# An antibody Fv against a plasmid maintenance system killer protein

The target is a plasmid maintenance system killer protein from the Terrabacteria group, possibly a single domain of it.

Target sequence: MAFERQAYKRLDILEAAPNKEALMQLPSNRFEALSGDRKGQYSIRINNKWRICFNWPDDSPTPFNIEIVDYH

Starting Fv, numbered sequentially along each chain: VH: EVQLLESGGGLVQPGGSLRLSCAASGFTLGLYAMNWVRQAPGKGLEWVSSISYTGAYIYYADSVKGRFTISRDNSKNTLYLQMNSLRAEDTAVYYCAGGLSSSYFPVWGQGTTVTVSS VL: DIQMTQSPSSLSASVGDRVTITCRSSQRIGLYLNWYQQKPGKAPKLLIFVASRLQSGVPSRFRGSGSETDFTLTISGLQPEDSATYYCQQSYGGILTFGGGTKVEIK

Modelled complex:
Amino acid sequence: MAFERQAYKRLDILEAAPNKEALMQLPSNRFEALSGDRKGQYSIRINNKWRICFNWPDDSPTPFNIEIVDYH
Amino acid sequence: EVQLLESGGGLVQPGGSLRLSCAASGFTLGLYAMNWVRQAPGKGLEWVSSISYTGAYIYYADSVKGRFTISRDNSKNTLYLQMNSLRAEDTAVYYCAGGLSSSYFPVWGQGTTVTVSS
Amino acid sequence: DIQMTQSPSSLSASVGDRVTITCRSSQRIGLYLNWYQQKPGKAPKLLIFVASRLQSGVPSRFRGSGSETDFTLTISGLQPEDSATYYCQQSYGGILTFGGGTKVEIK
Repeated sequence: MAFERQAYKRLDILEAAPNKEALMQLPSNRFEALSGDRKGQYSIRINNKWRICFNWPDDSPTPFNIEIVDYH
Repeated sequence: EVQLLESGGGLVQPGGSLRLSCAASGFTLGLYAMNWVRQAPGKGLEWVSSISYTGAYIYYADSVKGRFTISRDNSKNTLYLQMNSLRAEDTAVYYCAGGLSSSYFPVWGQGTTVTVSS
Repeated sequence: DIQMTQSPSSLSASVGDRVTITCRSSQRIGLYLNWYQQKPGKAPKLLIFVASRLQSGVPSRFRGSGSETDFTLTISGLQPEDSATYYCQQSYGGILTFGGGTKVEIK
């Protein structure tokens, strides 16, 4: 439904991005560096409840460990 | 209910080709990162290939690189594995597997058997 | 590629025993290690993800621990239905690898 369409749109933005700086420059992403149990990961927003989390270290040409996560 | 169902396995001679399909039902495949995992008779699990949600990131095990091609058609809720230049050591049960994470696989199909023999 | 070494390759234990399976990676992988159970003729089943998180529906007698290079799956109070082969799997980066497996038999 609306969630599925929103999630796929955000995944498409992530997978088309050339680097994490491109993700930062799009305000709707609400790009965050994560802490605690997810230190070293980043996230971008799907909606008020859901985000996409991933690793993207500086020496990696692509993100990895991509996950759709319930946001609290 | 979330299900994956593999098909397209069979008996093929060395050097031959097969195309495996993995049909998804009960969920939208485009929300899943997808993988093929195989298991030779009496052996352990071997990851074969993965494909990201939109298909932008594709990876292969060295043992199949150049011979196998993973693809997905999210509009048909289907994952594919094109296997060319098959060898006896490719004989295995082939599973599709995936989930909302590219890291771990909560959903598995039941497998389809590929036998490569003269 | 990141190599995963499981030990032991097999073990035999009695109902009620505590069994421990280890998985060692050839490089640091953070918490990005998962555990699967496979019974003969069946697809693998996810038990533990992100080193220590229990998958829904998995009994609490299964416990995962470890980080970086050394990981452990512990079964406390082994049951007859736990007779299976157990695999670890790493997911650091784009290439995934499974360990060689540990066959657990009930004595």

All structures and effects on binding described here are computed, and none has been tested experimentally.

## The heavy-chain loops and light-chain CDR-L1

The heavy-chain mutation L31W is predicted to weaken affinity. Leu31, in CDR-H1, rests against target Glu4 and Ile68, touching both a helix and a strand. Tryptophan keeps Glu4 and reaches Phe3 but loses Ile68, which suggests that the broad ring fits less well than leucine.

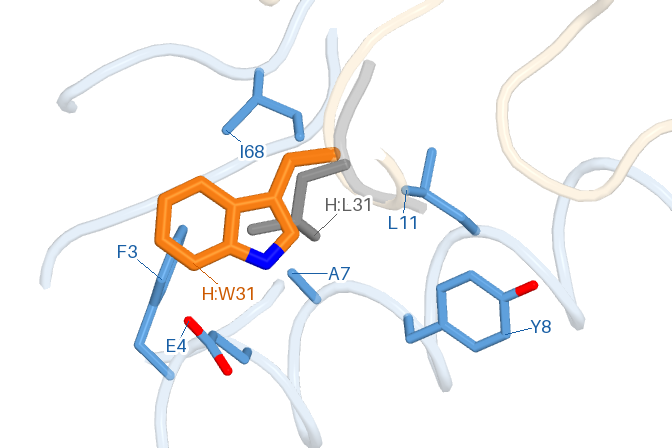
Heavy-chain L31W near target Phe3, Glu4 and Ile68, with the old side chain gray, the new one orange and target residues blue. The close-ups each come from a single predicted structure, whose polar contacts are dashed; the description keeps to bonds found in a majority of the models.

With heavy-chain L31Y and light-chain Y32F together, the modelled interaction is strongly disfavoured. In the parent sequence, Tyr32 of CDR-L1 hydrogen-bonds to target Asn55 and lies against Asn55 and Asn65. The variant cannot be placed reliably, so its contacts are unknown.

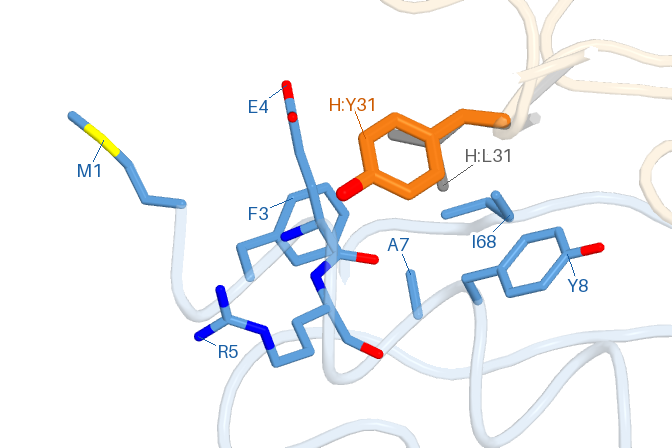
Heavy-chain L31Y, overlaid on the parent's pose, near target Phe3, Glu4 and Ile68.

As a result of heavy-chain Y57E and S102T, predicted affinity falls sharply. Tyr57, in CDR-H2, covers target Glu15, Thr62, Pro63 and Ile66, while Ser102, in CDR-H3, hydrogen-bonds to the Ile66 backbone. Again no dependable structure emerges. A carboxylate beside Glu15 is a plausible liability, but the two mutations cannot be separated.

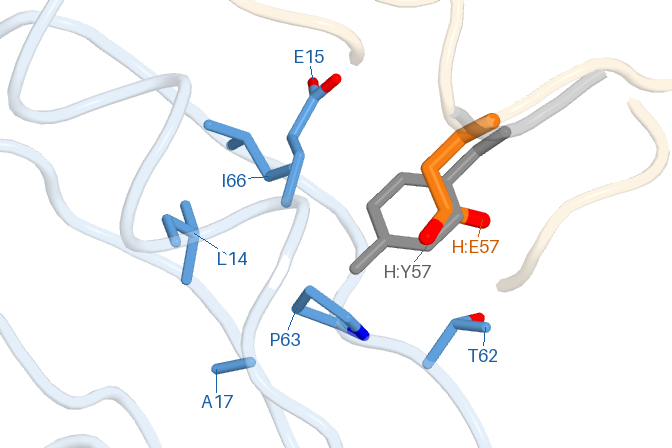
Heavy-chain Y57E, overlaid on the parent's pose, near target Glu15, Thr62, Pro63 and Ile66.

The computed affinity of light-chain Y32F alone comes out far behind that of the parent sequence. Only a hydroxyl is removed, yet the binding mode becomes uncertain, suggesting that this site between target Asn55 and Asn65 needs a polar group. This mutation could by itself account for the result with L31Y.

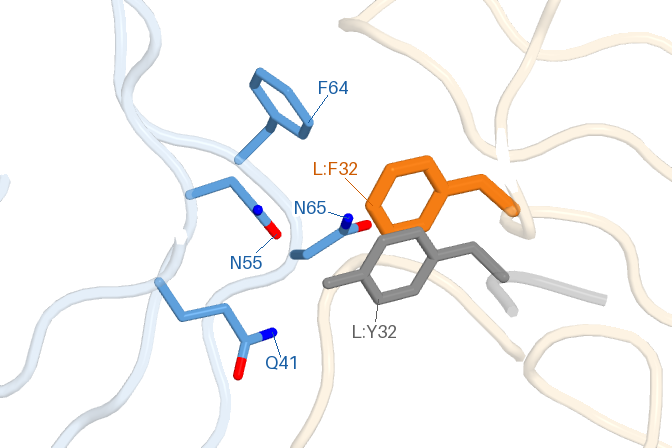
Light-chain Y32F near target Asn55 and Asn65.

The heavy-chain Y53W variant's predicted affinity probably rises above that of the parent sequence. In CDR-H2, Tyr53 contacts target Leu11, Glu15 and Ile66 and hydrogen-bonds to the Ile66 backbone. Tryptophan gives up that bond and the packing on Glu15, but its own backbone still bonds to Glu15. The larger ring may cover the nonpolar Leu11 and Ile66 better. Y53W is carried forward.

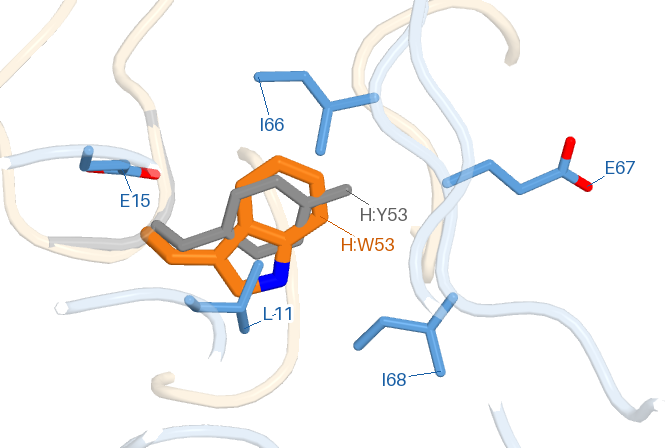
Heavy-chain Y53W near target Leu11, Glu15 and Ile66.

## Around target Glu15 and Glu67

Heavy-chain S101G is expected to weaken affinity. Ser101, in CDR-H3, hydrogen-bonds to the backbone of target Ile66 and leans on Glu67. Glycine only grazes these residues and may also loosen the loop.

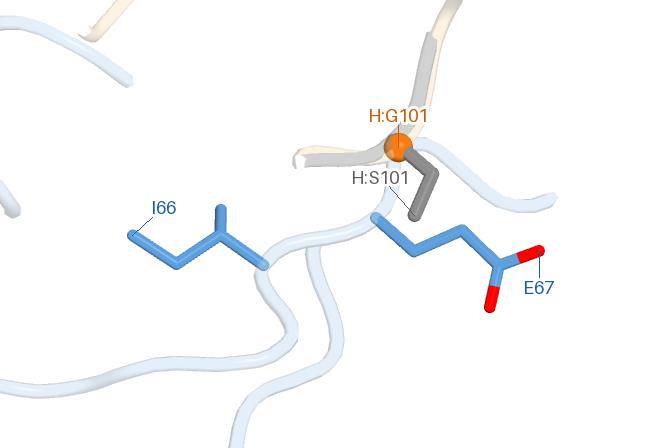
Heavy-chain S101G near target Ile66 and Glu67.

In the variant combining heavy-chain Y57R and Y104K, the predicted interaction is heavily disfavoured. Tyr57 in the parent sequence bonds to the backbones of target Leu14 and Glu15. Arginine keeps only the Glu15 bond and the packing on Thr62, and heavy-chain Tyr59 loses its bond to Thr62. In CDR-H3, lysine replaces Tyr104's packing and hydrogen bond at target Glu67 with a salt bridge. Complementary charge apparently does not repay the loss of both rings.

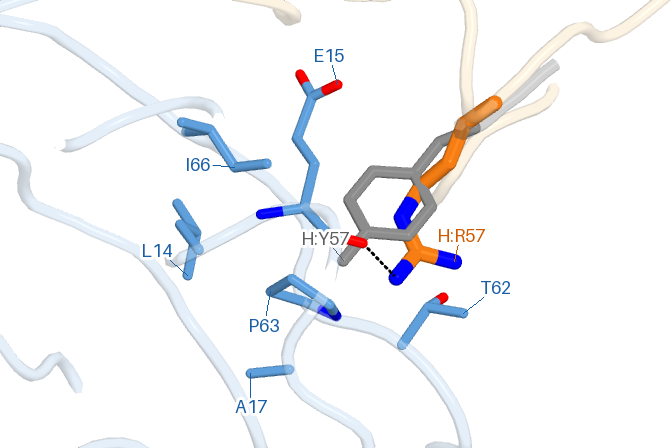
Heavy-chain Y57R near target Leu14, Glu15, Thr62, Pro63 and Ile66.

Heavy-chain L31H with Y104R brings a large decrease in computed affinity. Residue 31 moves its contact from target Glu4 to Tyr8, arginine forms a salt bridge with Glu67, and heavy-chain Leu100 no longer rests on Ile68. Neither mutation is isolated, but a cation at 104 again accompanies a substantial loss.

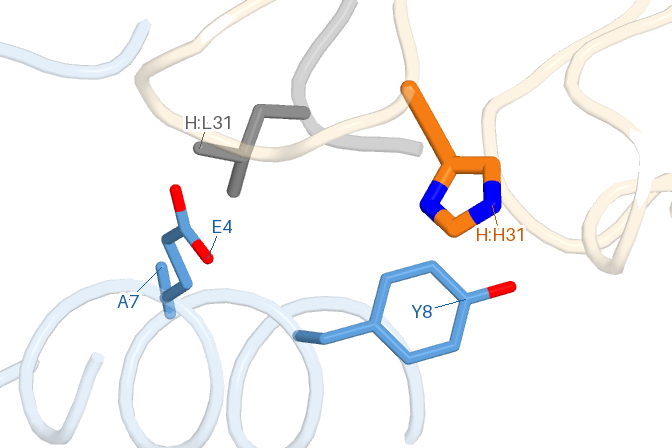
Heavy-chain L31H near target Glu4, Ala7 and Tyr8.

Set against the parent sequence, heavy-chain Y57R with light-chain Y32W comes out behind in predicted affinity. Arg57 again covers only target Thr62, and heavy-chain Ala56 loses contact with Glu15. Trp32 adds packing on target Gln41 but lacks the hydrogen bond to Asn55. Either mutation could be responsible.

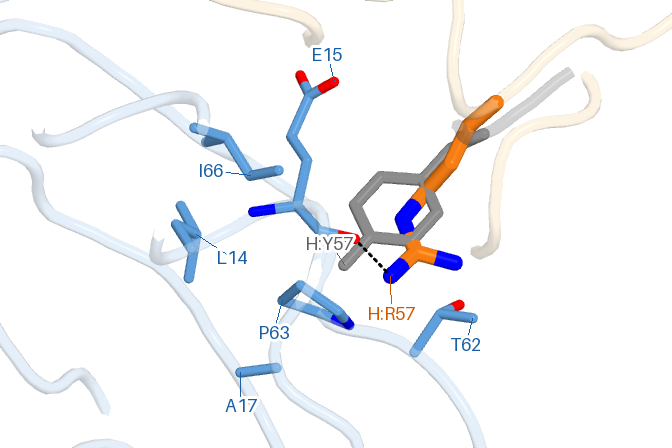
Heavy-chain Y57R near target Glu15, Thr62, Pro63 and Ile66.

## CDR-L3 and the helix-facing heavy-chain loops

With light-chain Y92W, modelled affinity probably climbs above that of the parent sequence. Both aromatic side chains lie against target Phe64 from CDR-L3. The contacts alone do not explain the gain, although the indole may bury more of the phenyl ring. Y92W is retained.

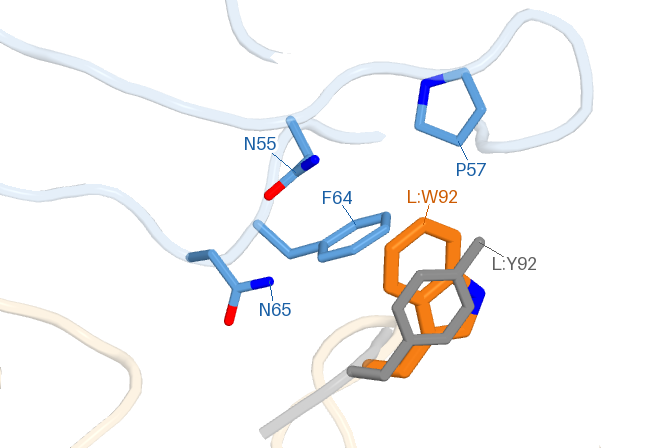
Light-chain Y92W near target Asn55, Pro57, Phe64 and Asn65.

Heavy-chain G30M and L100P together are predicted to improve affinity. Gly30, in CDR-H1, scarcely reaches target Tyr8, whereas methionine packs against it. Proline preserves Leu100's packing and backbone hydrogen bond with target Ile68 and may stiffen CDR-H3. Heavy-chain Leu31 also gains contact with Phe3. These changes appear to outweigh the loss of heavy-chain Thr28's bond to Glu4 and of a salt bridge between light-chain Arg53 and target Asp37. Both mutations enter the parent sequence, their separate contributions unknown.

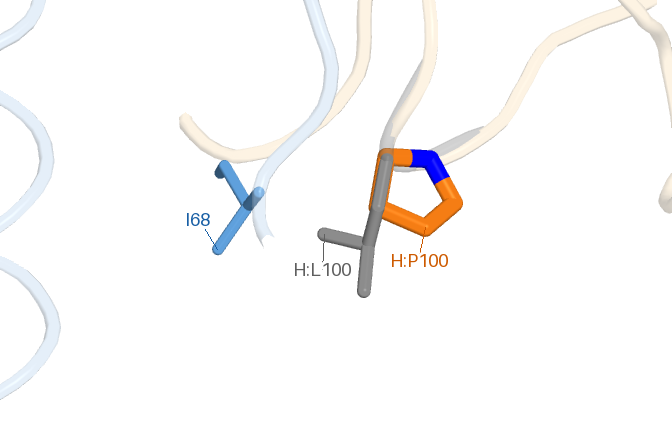
Heavy-chain L100P beside target Ile68.

Under the variant carrying heavy-chain L31F and light-chain S91T, the computed interaction is disfavoured. Phenylalanine keeps target Glu4 but loses Phe3, while threonine preserves Ser91's hydrogen bond to Asn65. The Asp37 salt bridge returns, but heavy-chain Thr28 leaves Glu4 and heavy-chain Tyr57 loses its bond to the Glu15 backbone. The result is consistent with rings fitting poorly at 31, though S91T may contribute.

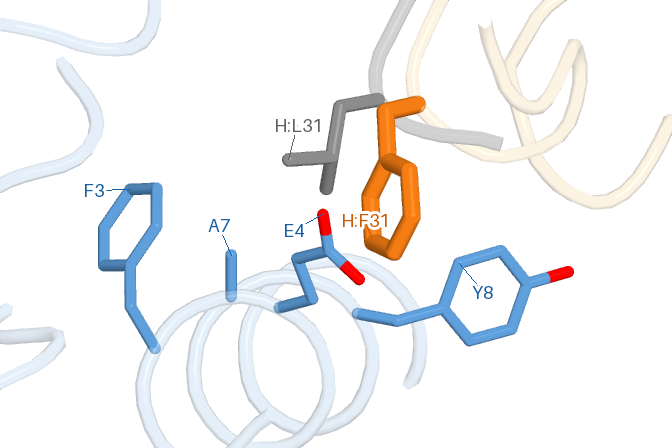
Heavy-chain L31F near target Phe3, Glu4 and Tyr8.

After light-chain G93K, predicted affinity roughly holds. Glycine hardly meets target Phe64, whereas lysine lies against it and forms a salt bridge with Asp59. The cost of desolvating and ordering a flexible, charged side chain may cancel the benefit, and Gly93 stays.

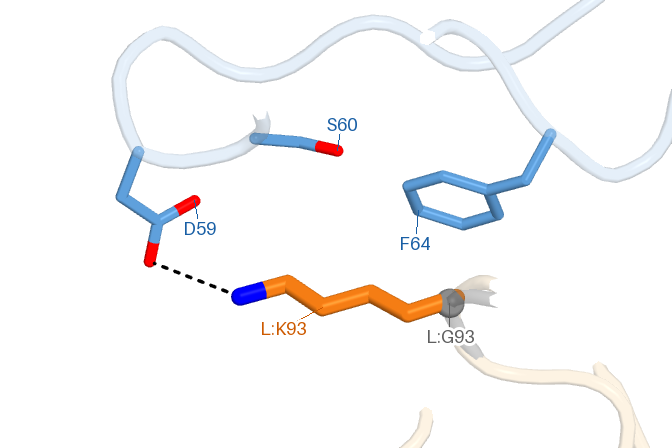
Light-chain G93K near target Asp59, Ser60 and Phe64.

## CDR-H2 and CDR-L1

The expected affinity of heavy-chain Y57D comes out far behind the parent sequence. Aspartate loses the bonds to the target Leu14 and Glu15 backbones, packs only against Thr62, and puts negative charge beside Glu15. Heavy-chain Ala56 also loses its Glu15 contact. Because the arginine variants also fare poorly, loss of the ring probably matters in addition to repulsion.

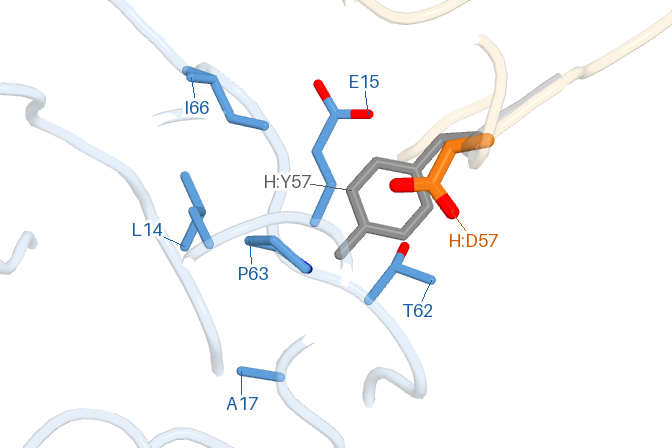
Heavy-chain Y57D near target Leu14, Glu15, Thr62 and Pro63.

The light-chain Y32S variant probably stays level with the parent sequence in predicted affinity. Serine gives up tyrosine's packing and its bond to target Asn55, but hydrogen-bonds to Asn65 instead. Taken with Y32F, this suggests that a bond to either asparagine matters more than the ring. Tyr32 is kept.

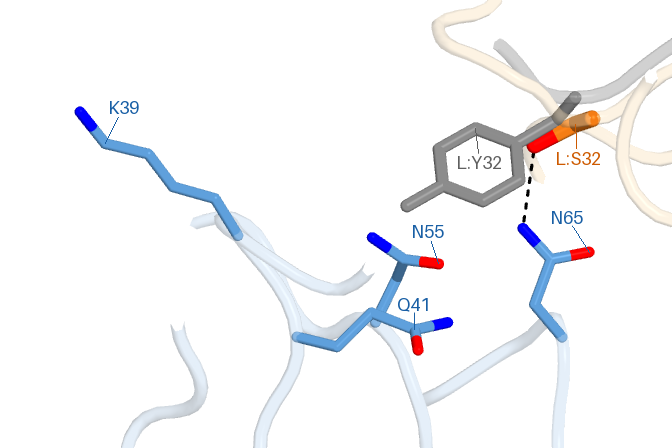
Light-chain Y32S near target Gln41, Asn55 and Asn65.

Heavy-chain S52D is predicted to weaken affinity. Ser52, in CDR-H2, hydrogen-bonds to target Glu15. Aspartate still touches that residue but replaces the bond with a close approach of like charges, the likely source of the penalty.

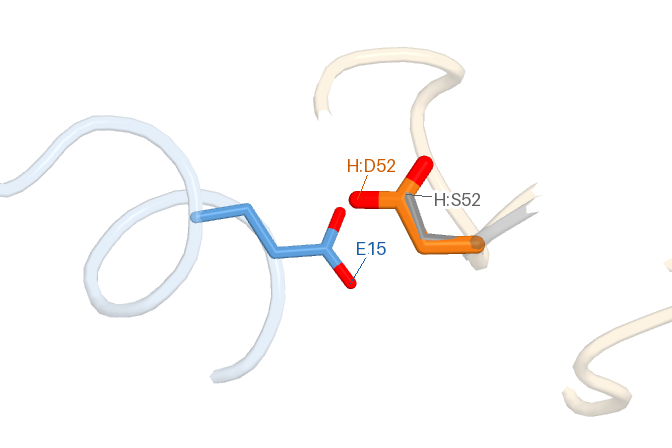
Heavy-chain S52D beside target Glu15.

Under heavy-chain S52R, the modelled interaction is strongly disfavoured. Arginine forms no salt bridge with target Glu15, instead bonding to the Pro63 backbone and lying against Ile66. Heavy-chain Trp53 gains packing on Glu15, but its neighbour Tyr57 loses its Ile66 contact and its bond to Leu14. The long side chain seems to crowd the loop, and both substitutions at 52 sacrifice serine's bond to Glu15.

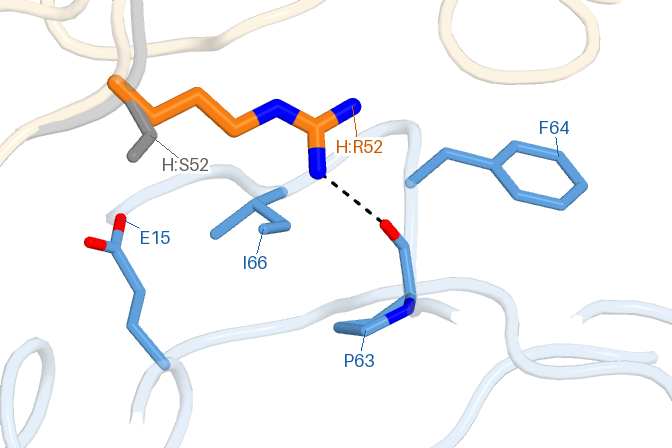
Heavy-chain S52R near target Glu15, Pro63 and Ile66.

## What the target asks of a binder

The best design carries heavy-chain G30M, Y53W and L100P and light-chain Y92W. Its interface is modelled with confidence, and its predicted affinity is far better than that of the starting Fv.

Its sequence is: VH: EVQLLESGGGLVQPGGSLRLSCAASGFTLMLYAMNWVRQAPGKGLEWVSSISWTGAYIYYADSVKGRFTISRDNSKNTLYLQMNSLRAEDTAVYYCAGGPSSSYFPVWGQGTTVTVSS VL: DIQMTQSPSSLSASVGDRVTITCRSSQRIGLYLNWYQQKPGKAPKLLIFVASRLQSGVPSRFRGSGSETDFTLTISGLQPEDSATYYCQQSWGGILTFGGGTKVEIK

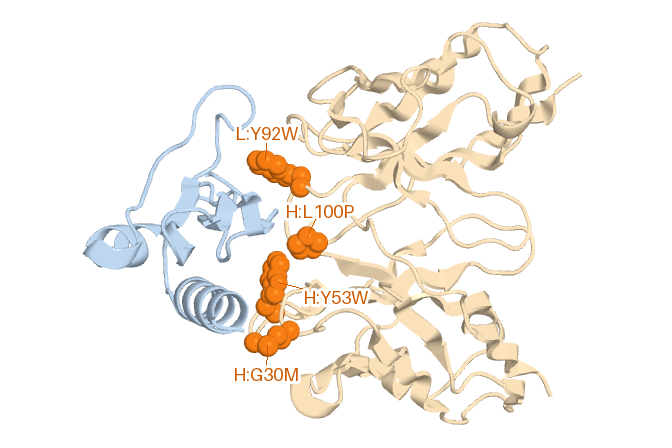
The whole complex, with the target pale blue, the binder pale orange and side chains that differ from the start as orange spheres.

The predictions favour large aromatic side chains on the target's nonpolar patches: heavy-chain Trp53 on Leu11 and Ile66, heavy-chain Tyr57 across Glu15, Thr62, Pro63 and Ile66, and light-chain Trp92 on Phe64. Heavy-chain Met30 at target Tyr8 and Pro100 at target Ile68 are favoured as a pair. At heavy-chain 31, beside target Phe3 and Glu4, leucine appears preferable to a ring, although only tryptophan is examined alone.

At the polar sites, the predictions favour neutral hydrogen-bonding groups. Heavy-chain Ser52 and Thr54 engage target Glu15, heavy-chain Ser101 and Ser102 bond to the target backbone at Ile66, and heavy-chain Tyr104 meets target Glu67. Light-chain 32 accepts tyrosine or serine beside target Asn55 and Asn65.

The predictions argue against acidic residues near target Glu15, arginine at heavy-chain 52, glycine at heavy-chain 101 and phenylalanine at light-chain 32. Cations at heavy-chain 57 and 104 are also suspect, though seen only in double variants. No variant that places a new salt bridge at a mutated position is predicted to bind better than its parent sequence.